Q: The target is a BolA family transcriptional regulator, with this sequence: MQAEDVKSLLQEKLPGTQVEVEGEGCNFQLNLISDELAGQSPVKRQQQVYAHLNAWIADGSIHAVTMKFFSRAAWAERS

The starting antibody Fv, numbered sequentially along each chain, is: VH: QVQLVQSGAEVKKPGASVKVSCKASGYTFTNYDMHWVRQAPGQGLEWMGYIDPKSGSTKYNEKFRGKATMTSDTSASTAYMELSSLRSDDTAVYYCARDLIGKLNLVYWGQGTTVTVSS VL: DIVMTQSPSTLSASVGDRVTITCKASQDVDIVVAWYQQKPGKAPKLLISDTDTLQSGVPSRFSGSGSGTEFTLTISSLQPDDFATYFCQQAQGLTITFGQGTKLEIK

The two are predicted to dock like this:
Amino acid sequence: MQAEDVKSLLQEKLPGTQVEVEGEGCNFQLNLISDELAGQSPVKRQQQVYAHLNAWIADGSIHAVTMKFFSRAAWAERS
Amino acid sequence: QVQLVQSGAEVKKPGASVKVSCKASGYTFTNYDMHWVRQAPGQGLEWMGYIDPKSGSTKYNEKFRGKATMTSDTSASTAYMELSSLRSDDTAVYYCARDLIGKLNLVYWGQGTTVTVSS
Amino acid sequence: DIVMTQSPSTLSASVGDRVTITCKASQDVDIVVAWYQQKPGKAPKLLISDTDTLQSGVPSRFSGSGSGTEFTLTISSLQPDDFATYFCQQAQGLTITFGQGTKLEIK
Repeated sequence: MQAEDVKSLLQEKLPGTQVEVEGEGCNFQLNLISDELAGQSPVKRQQQVYAHLNAWIADGSIHAVTMKFFSRAAWAERS
Repeated sequence: QVQLVQSGAEVKKPGASVKVSCKASGYTFTNYDMHWVRQAPGQGLEWMGYIDPKSGSTKYNEKFRGKATMTSDTSASTAYMELSSLRSDDTAVYYCARDLIGKLNLVYWGQGTTVTVSS
Repeated sequence: DIVMTQSPSTLSASVGDRVTITCKASQDVDIVVAWYQQKPGKAPKLLISDTDTLQSGVPSRFSGSGSGTEFTLTISSLQPDDFATYFCQQAQGLTITFGQGTKLEIK
């Protein structure tokens, strides 16, 4: 599983969300840039993203995923 | 049904190396990472890193880079962790552990392997 | 380099007490925090994942809360089986860091 495959899927399933992916092997750190998601409860937004990845997690293409959520303003300021 | 069975205790002299094994059963070995965790006597837990048995990719805690080498043998469903250039402060219990599906939380643990480094 | 700092280091309590252990992260870890219980001579046992999700077989007297940088483990009515050492753990950024541990002792 490539980081670009994960990025492409999540951007398709979460319209309006910019997704940046870092990873090694089958483990991925997701940075999700969306004012909507950043405003949701932490548990809810984590679950929402996991739901799109469940098939790949179940078949072992993805082992583990961790997530950070950013508003667009917060993402712009982190550099 | 998931079991992680580690190799037995080791006593080593400073400067030697040791290789600890972790034999897995009850799950598809290549579908999960194998983590290694150290606990020195009377101390807390230190994550050392993991190996992905499918690709052979590893991630190390920077503290153990160059000290620990993680490998696996998929045909034997066994992970290995080798410590080089042993020092007395490498004396610890070493655990292998498998994570939860989709997460880096360690749900299944081996029994631990005590490595003692003394002159 | 995310440091997890637990407090207190040692906690004395009686059966039936409500106890709270706190873990502070040096950086925002969202909800990616787990709690472990360890008894002498045994491997750690995962109690809680993702801040508040109890693992199968863990008694409901255990609960977790928090987000960002501050997290708590609460035992609502302490039982004899609960005297152990507790560790928090973060995994944000695909690296794992444990807190230094909290030893829960009988008063």

A: Every structure and every effect on binding here is a computed prediction, not a measurement.

Q: The first mutant changes light-chain aspartate 30 to asparagine. The aspartate forms a salt bridge with target Arg45 and a hydrogen bond with Gln46. Is binding tightened or loosened?

A: Loosened, the prediction suggests. Asn30 still hydrogen-bonds to target Arg45, but the salt bridge and its bond to Gln46 are gone. A negative charge probably suits this spot beside the target's helix. The starting design remains the reference, the best so far, on which each mutant is built.

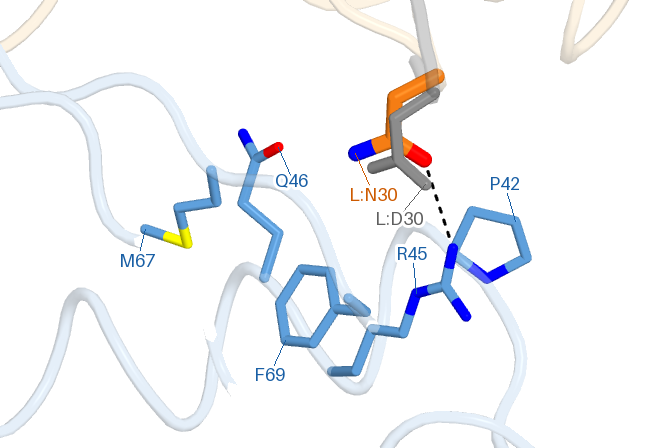
Light-chain aspartate 30 (gray) to asparagine (orange), with target residues including Arg45 and Gln46 in blue. These views use one predicted model apiece and draw its polar contacts as dashes; the text counts only contacts that most of the models share.

Q: Light-chain Leu94 rests against target Asn27, Phe28, Gln29 and Thr66. Characterise the effect of changing leucine 94 to aspartate.

A: Very unfavourable: predicted binding suffers badly. The mutant has no reliable pose from which to read contacts. Pressing a charge against these strands, in place of a hydrophobic side chain, is probably costly.

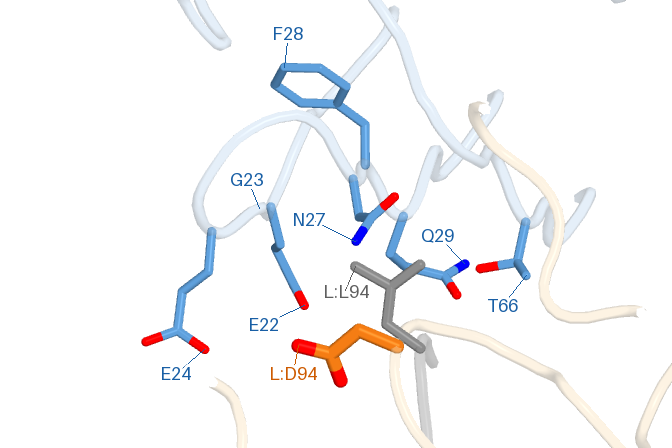
Light-chain leucine 94 to aspartate, overlaid on the reference pose near target Asn27, Phe28, Gln29 and Thr66.

Q: Characterise the binding outcome of light-chain leucine 94 to isoleucine, at that same patch.

A: Severely impaired binding is predicted, again without a trustworthy pose. Isoleucine is also hydrophobic but branches closer to the backbone, so the site seems to need leucine's particular shape.

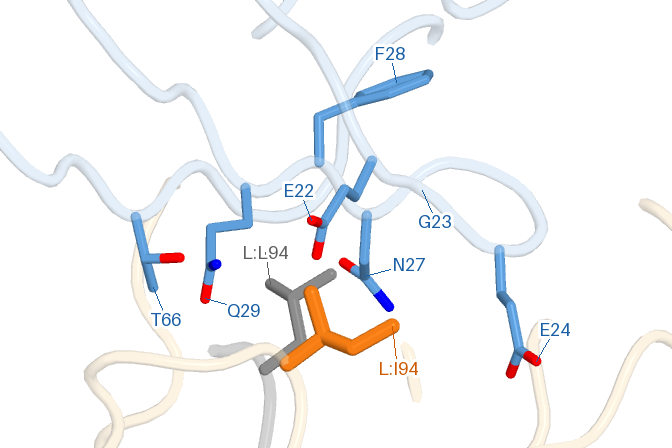
Light-chain leucine 94 to isoleucine, near target Asn27, Phe28, Gln29 and Thr66.

Q: Heavy-chain Ile101, in CDR-H3, leans on target Ile57. With isoleucine 101 to tyrosine, is binding tightened or loosened?

A: Loosened, as modelled. The tyrosine lies against target Ile57 and Ala58 and hydrogen-bonds to the backbone of Asn54 and Ala58. Those added contacts don't explain the decline; perhaps the loop accommodates a large ring poorly.

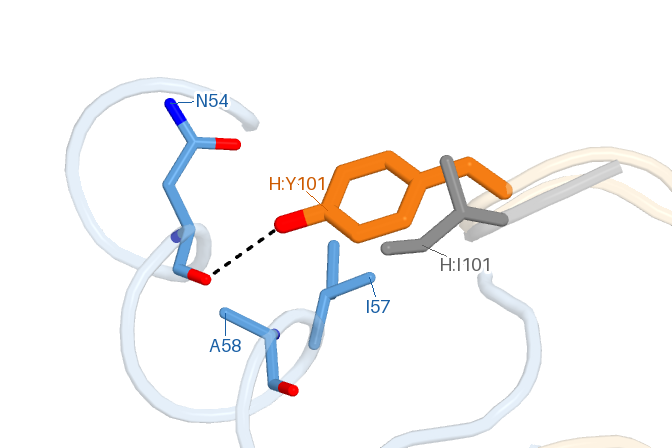
Heavy-chain isoleucine 101 to tyrosine, with target Asn54, Ile57 and Ala58.

Q: Heavy-chain Tyr32 only grazes target His63. What is the effect of tyrosine 32 to asparagine?

A: Neutral: predicted binding is essentially unaltered. Asparagine grazes the same histidine, so the ring appears dispensable. Packing elsewhere on target Ile57 and Lys68 drops away without evident cost. The reference stays.

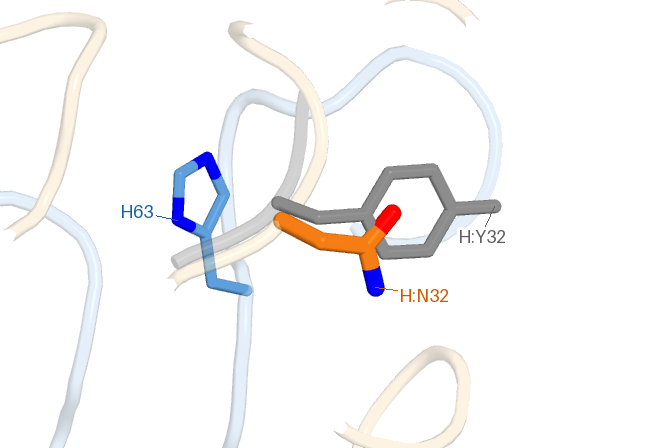
Heavy-chain tyrosine 32 to asparagine, beside target His63.

Q: Light-chain Asp52, in CDR-L2, brushes target Val43. Characterise the outcome of aspartate 52 to serine.

A: Improved binding is predicted, and this mutant becomes the reference. Serine makes no lasting contact with the target, and heavy-chain Tyr50 loses its packing against target Asn27, so the contacts offer no explanation. Removing a charge near a hydrophobic valine may help.

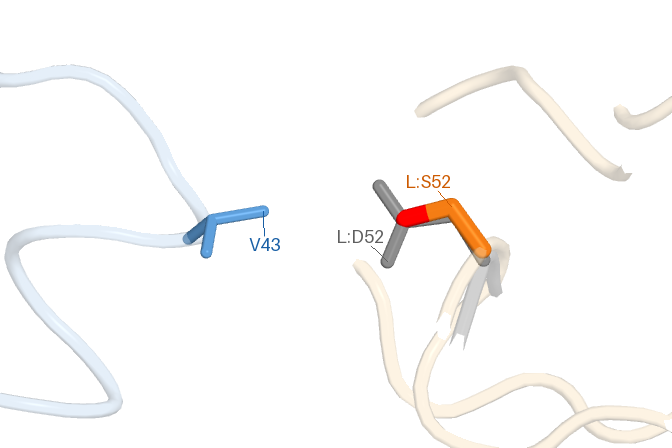
Light-chain aspartate 52 to serine, beside target Val43.

Q: Heavy-chain Lys59 lies against target Glu24 and forms a salt bridge with it. Does lysine 59 to leucine tighten or loosen binding?

A: It loosens predicted binding greatly, and no dependable pose emerges. A branched hydrophobic residue may be a poor neighbour for the glutamate, though this doesn't show that the salt bridge itself is essential.

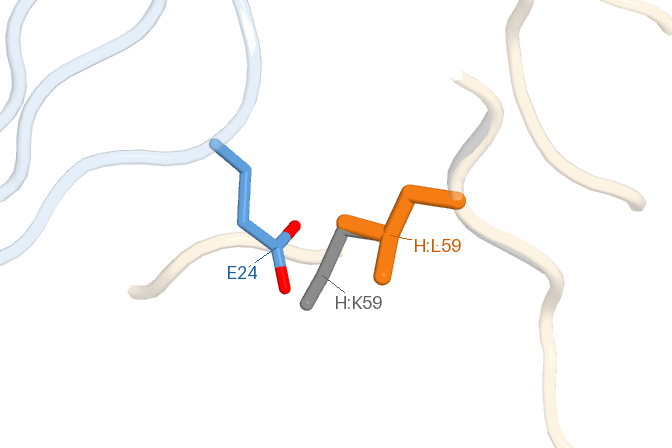
Heavy-chain lysine 59 to leucine, overlaid on the reference pose beside target Glu24.

Q: Heavy-chain Asp33 hydrogen-bonds to target Asn27 and His63 and sits against the histidine. Characterise the effect of aspartate 33 to tyrosine.

A: Unfavourable: modelled binding suffers. Tyrosine touches both residues but keeps only the bond to Asn27. Heavy-chain Asp99 picks up target His63, while heavy-chain Thr30 and Asn31 lose their backbone bonds to it. The bulky ring probably disturbs the fit of CDR-H1 around the histidine.

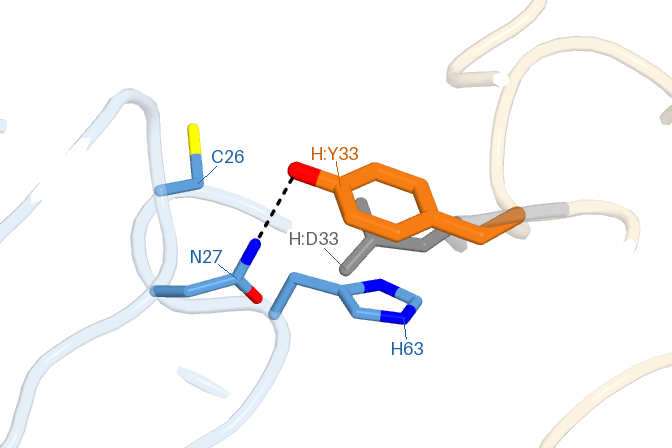
Heavy-chain aspartate 33 to tyrosine, with target Cys26, Asn27 and His63.

Q: Light-chain Ile31 nestles against Pro42, Val43 and Gln46 on a target helix. What is the outcome of isoleucine 31 to leucine?

A: Impaired binding, by prediction. Leucine reaches the proline and valine but misses target Gln46, which also loses its hydrogen bond with light-chain Asp30. Isoleucine's branching seems to fit this helical surface better.

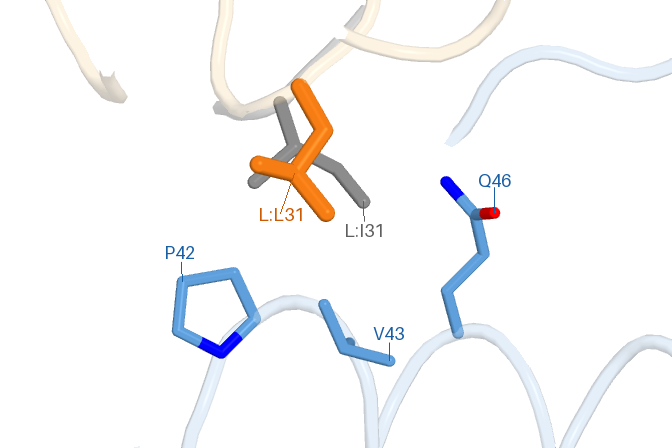
Light-chain isoleucine 31 to leucine, with target Pro42, Val43 and Gln46.

Q: Heavy-chain Asn31 touches target Gly60, and its backbone bonds to His63. With asparagine 31 to glutamine, is binding tightened or loosened?

A: Seemingly neither, in the prediction. Glutamine trades the contact with target Gly60 for a hydrogen bond to the backbone of Ala58. The bond to His63 survives, which may be why the swap is tolerated. The reference keeps asparagine.

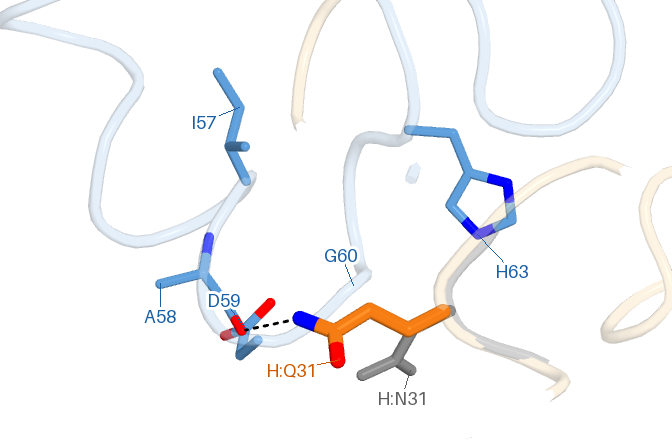
Heavy-chain asparagine 31 to glutamine, near target Ala58, Gly60 and His63.

Q: Light-chain Gln92 hydrogen-bonds to the backbone of target Met67 and lies along Lys68. Characterise the effect of glutamine 92 to phenylalanine.

A: Strongly unfavourable: computed binding falls sharply. The ring still meets target Lys68 but cannot make the hydrogen bond. Light-chain Gly93 also loses its bond to target Thr66, and heavy-chain Lys59 its salt bridge. A wholly nonpolar side chain may sit badly beside this strand's polar backbone.

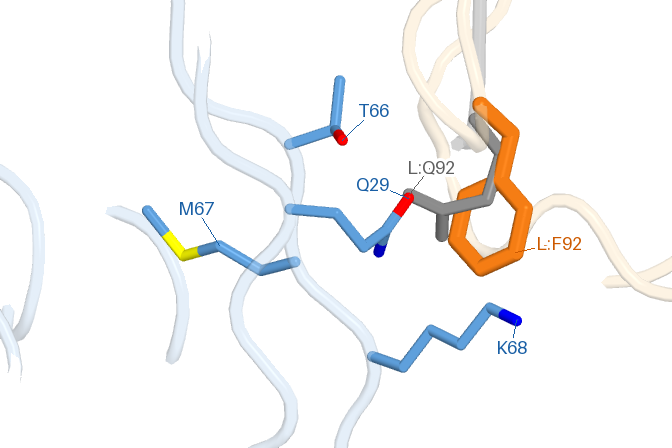
Light-chain glutamine 92 to phenylalanine, near target Thr66, Met67 and Lys68.

Q: Heavy-chain Ile101 contacts target Ile57. Characterise the outcome of isoleucine 101 to proline.

A: Improved binding is expected, and the proline joins light-chain Ser52 in the reference. It only skims target Ile57 and His63. However, heavy-chain Asp52 and Lys54 now press against target Cys26, and heavy-chain Tyr50 exchanges its hydrogen bond to target Asn27 for packing. Proline's rigidity may shape CDR-H3 so that neighbouring CDR-H2 seats better. The salt bridge from heavy-chain Lys59 disappears, so it is apparently not required.

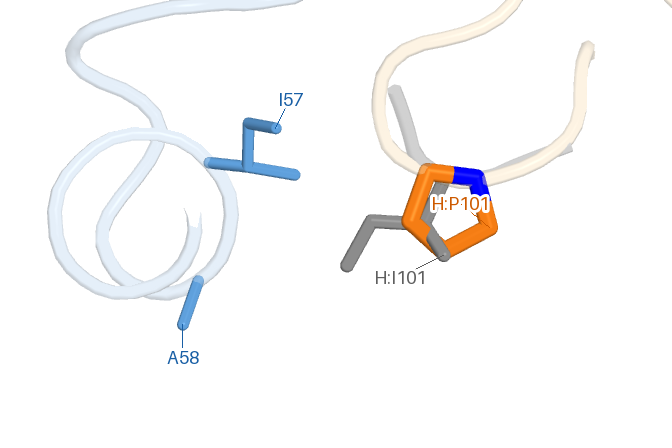
Heavy-chain isoleucine 101 to proline, with target Ile57 and Ala58.

Q: Heavy-chain Asp33 still bonds to target Asn27 and His63. With aspartate 33 to asparagine, is binding tightened or loosened?

A: Tightened, by the look of the prediction, and the mutation is carried into the reference. Asparagine keeps both bonds and the packing against the histidine. Elsewhere, target Gln46 switches its hydrogen bond from light-chain Asp30 to light-chain Asp50. The local contacts don't account for the gain, but a neutral amide of similar size may be cheaper to bury than a charge.

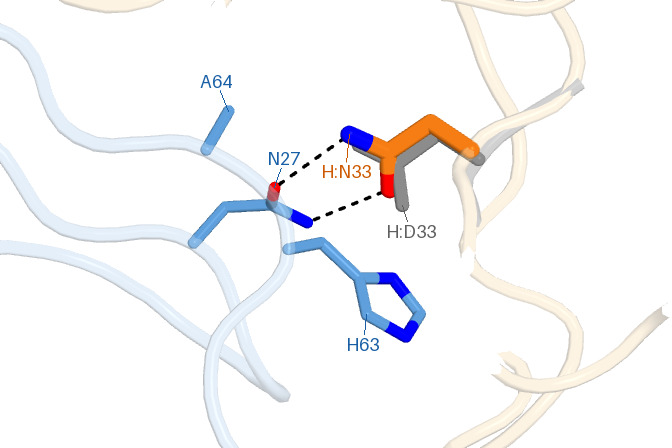
Heavy-chain aspartate 33 to asparagine, with target Asn27, His63 and Ala64.

Q: The backbone of light-chain Gly93 bonds to target Gln29 and Thr66. Characterise the effect of glycine 93 to asparagine.

A: Neutral: modelled binding hardly moves, and glycine stays. Asparagine preserves both bonds and adds one to target Lys68. The backbone seems to do the useful work here.

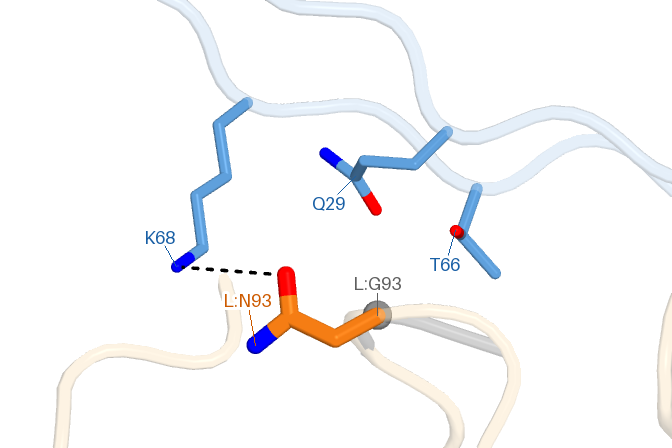
Light-chain glycine 93 to asparagine, with target Gln29, Thr66 and Lys68.

Q: Heavy-chain Gly102 uses its backbone to bond to target Tyr50 and to the backbone of His63 and Val65. What is the outcome of glycine 102 to isoleucine?

A: Impaired binding is predicted. Isoleucine keeps the backbone pairing and packs against target Tyr50, Ile57 and Val65, but the bond to Tyr50 goes, as does packing elsewhere on target Gly60, His63 and Lys68. Bulk at such close quarters probably nudges other loops out of place.

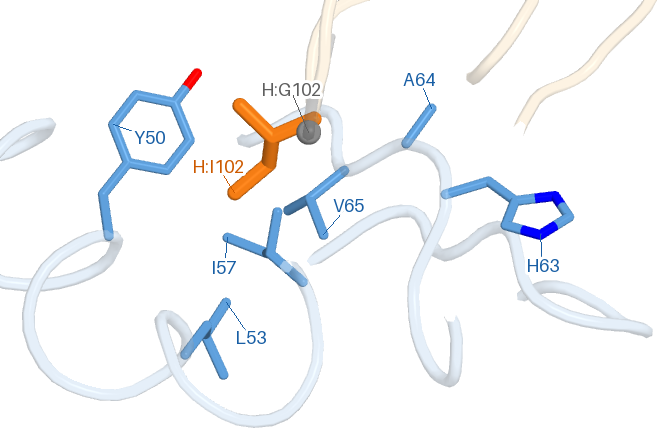
Heavy-chain glycine 102 to isoleucine, near target Tyr50, Ile57, His63 and Val65.

Q: Light-chain Asp50 hydrogen-bonds to target Gln46. Does aspartate 50 to proline tighten or loosen binding?

A: Seemingly neither, as computed, so the reference stands. Proline gives up that bond and settles against target Val43, while light-chain Ile31 loses hold of target Pro42 and Val43. Light-chain Asp30 gains contacts with target Lys68 and Phe69. Gains and losses may roughly cancel.

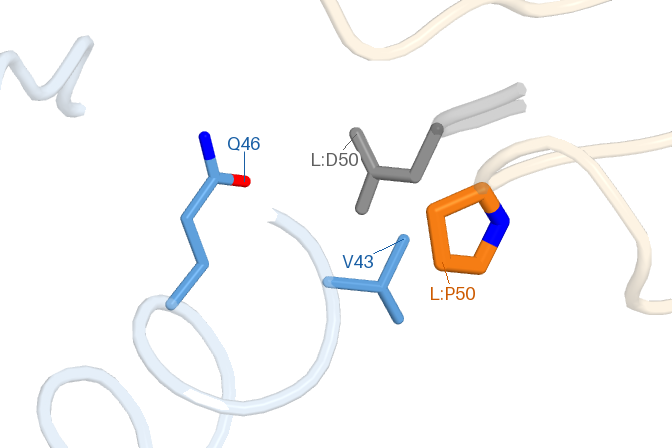
Light-chain aspartate 50 to proline, with target Val43 and Gln46.

Q: Light-chain Gln92 engages target Lys68 and the backbone of Met67. Characterise the effect of glutamine 92 to tyrosine.

A: Neutral: predicted binding is about the same, and glutamine is retained. Tyrosine rests on target Lys68 without bonding to Met67, so losing that bond alone is unlikely to explain the phenylalanine result. The hydroxyl may make a ring more acceptable here, but the reference has also changed between the two mutants.

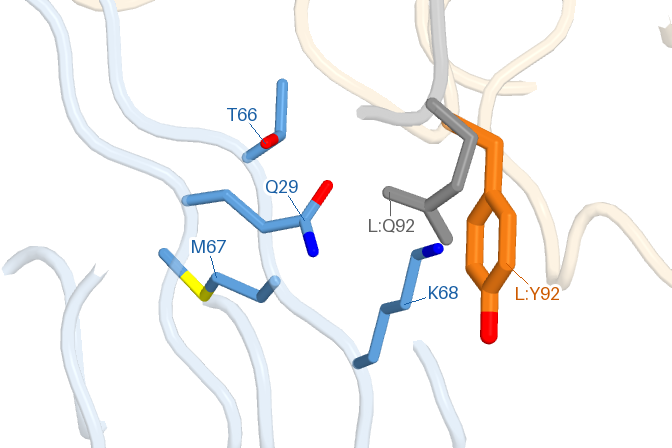
Light-chain glutamine 92 to tyrosine, near target Thr66, Met67 and Lys68.

Q: Which design is best overall?

A: The one combining light-chain aspartate 52 to serine, heavy-chain isoleucine 101 to proline and heavy-chain aspartate 33 to asparagine. It is predicted to bind far better than the start, with a confidently modelled interface. Its sequence is: VH: QVQLVQSGAEVKKPGASVKVSCKASGYTFTNYNMHWVRQAPGQGLEWMGYIDPKSGSTKYNEKFRGKATMTSDTSASTAYMELSSLRSDDTAVYYCARDLPGKLNLVYWGQGTTVTVSS VL: DIVMTQSPSTLSASVGDRVTITCKASQDVDIVVAWYQQKPGKAPKLLISDTSTLQSGVPSRFSGSGSGTEFTLTISSLQPDDFATYFCQQAQGLTITFGQGTKLEIK

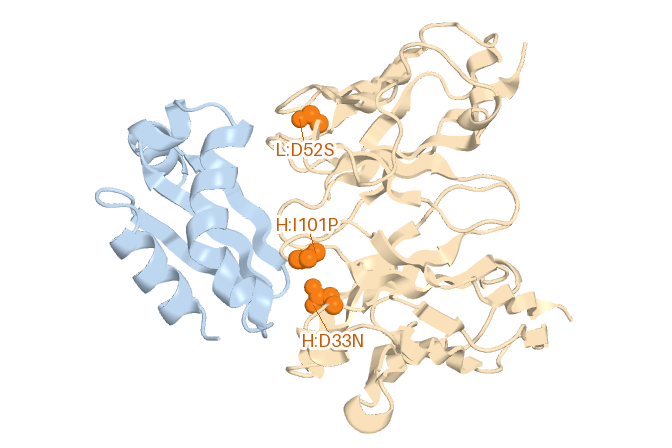
The whole final complex, with the target pale blue, the binder pale orange and the mutated side chains as orange spheres.

Q: What does this target want from a binder?

A: On the heavy chain, the predictions favour a close fit around target Asn27 and His63. That means a small, neutral hydrogen-bonding residue at position 33, backbone bonds from positions 30 and 31, and glycine at 102 pairing with the target's backbone. Proline is preferred at 101, and lysine over leucine at 59.

On the light chain, they favour leucine at 94 against the target's strands, isoleucine at 31 against its helix, and a negative charge at 30 facing target Arg45. Light-chain position 92 does best with a side chain bearing a polar group, 93 contributes through its backbone, and 52 prefers serine to aspartate.

They argue against bulky replacements at heavy-chain 33, 101 and 102, against phenylalanine at light-chain 92, and against treating leucine and isoleucine as interchangeable. Preserving the fit of the loops appears to matter more than adding contacts at the mutated residue.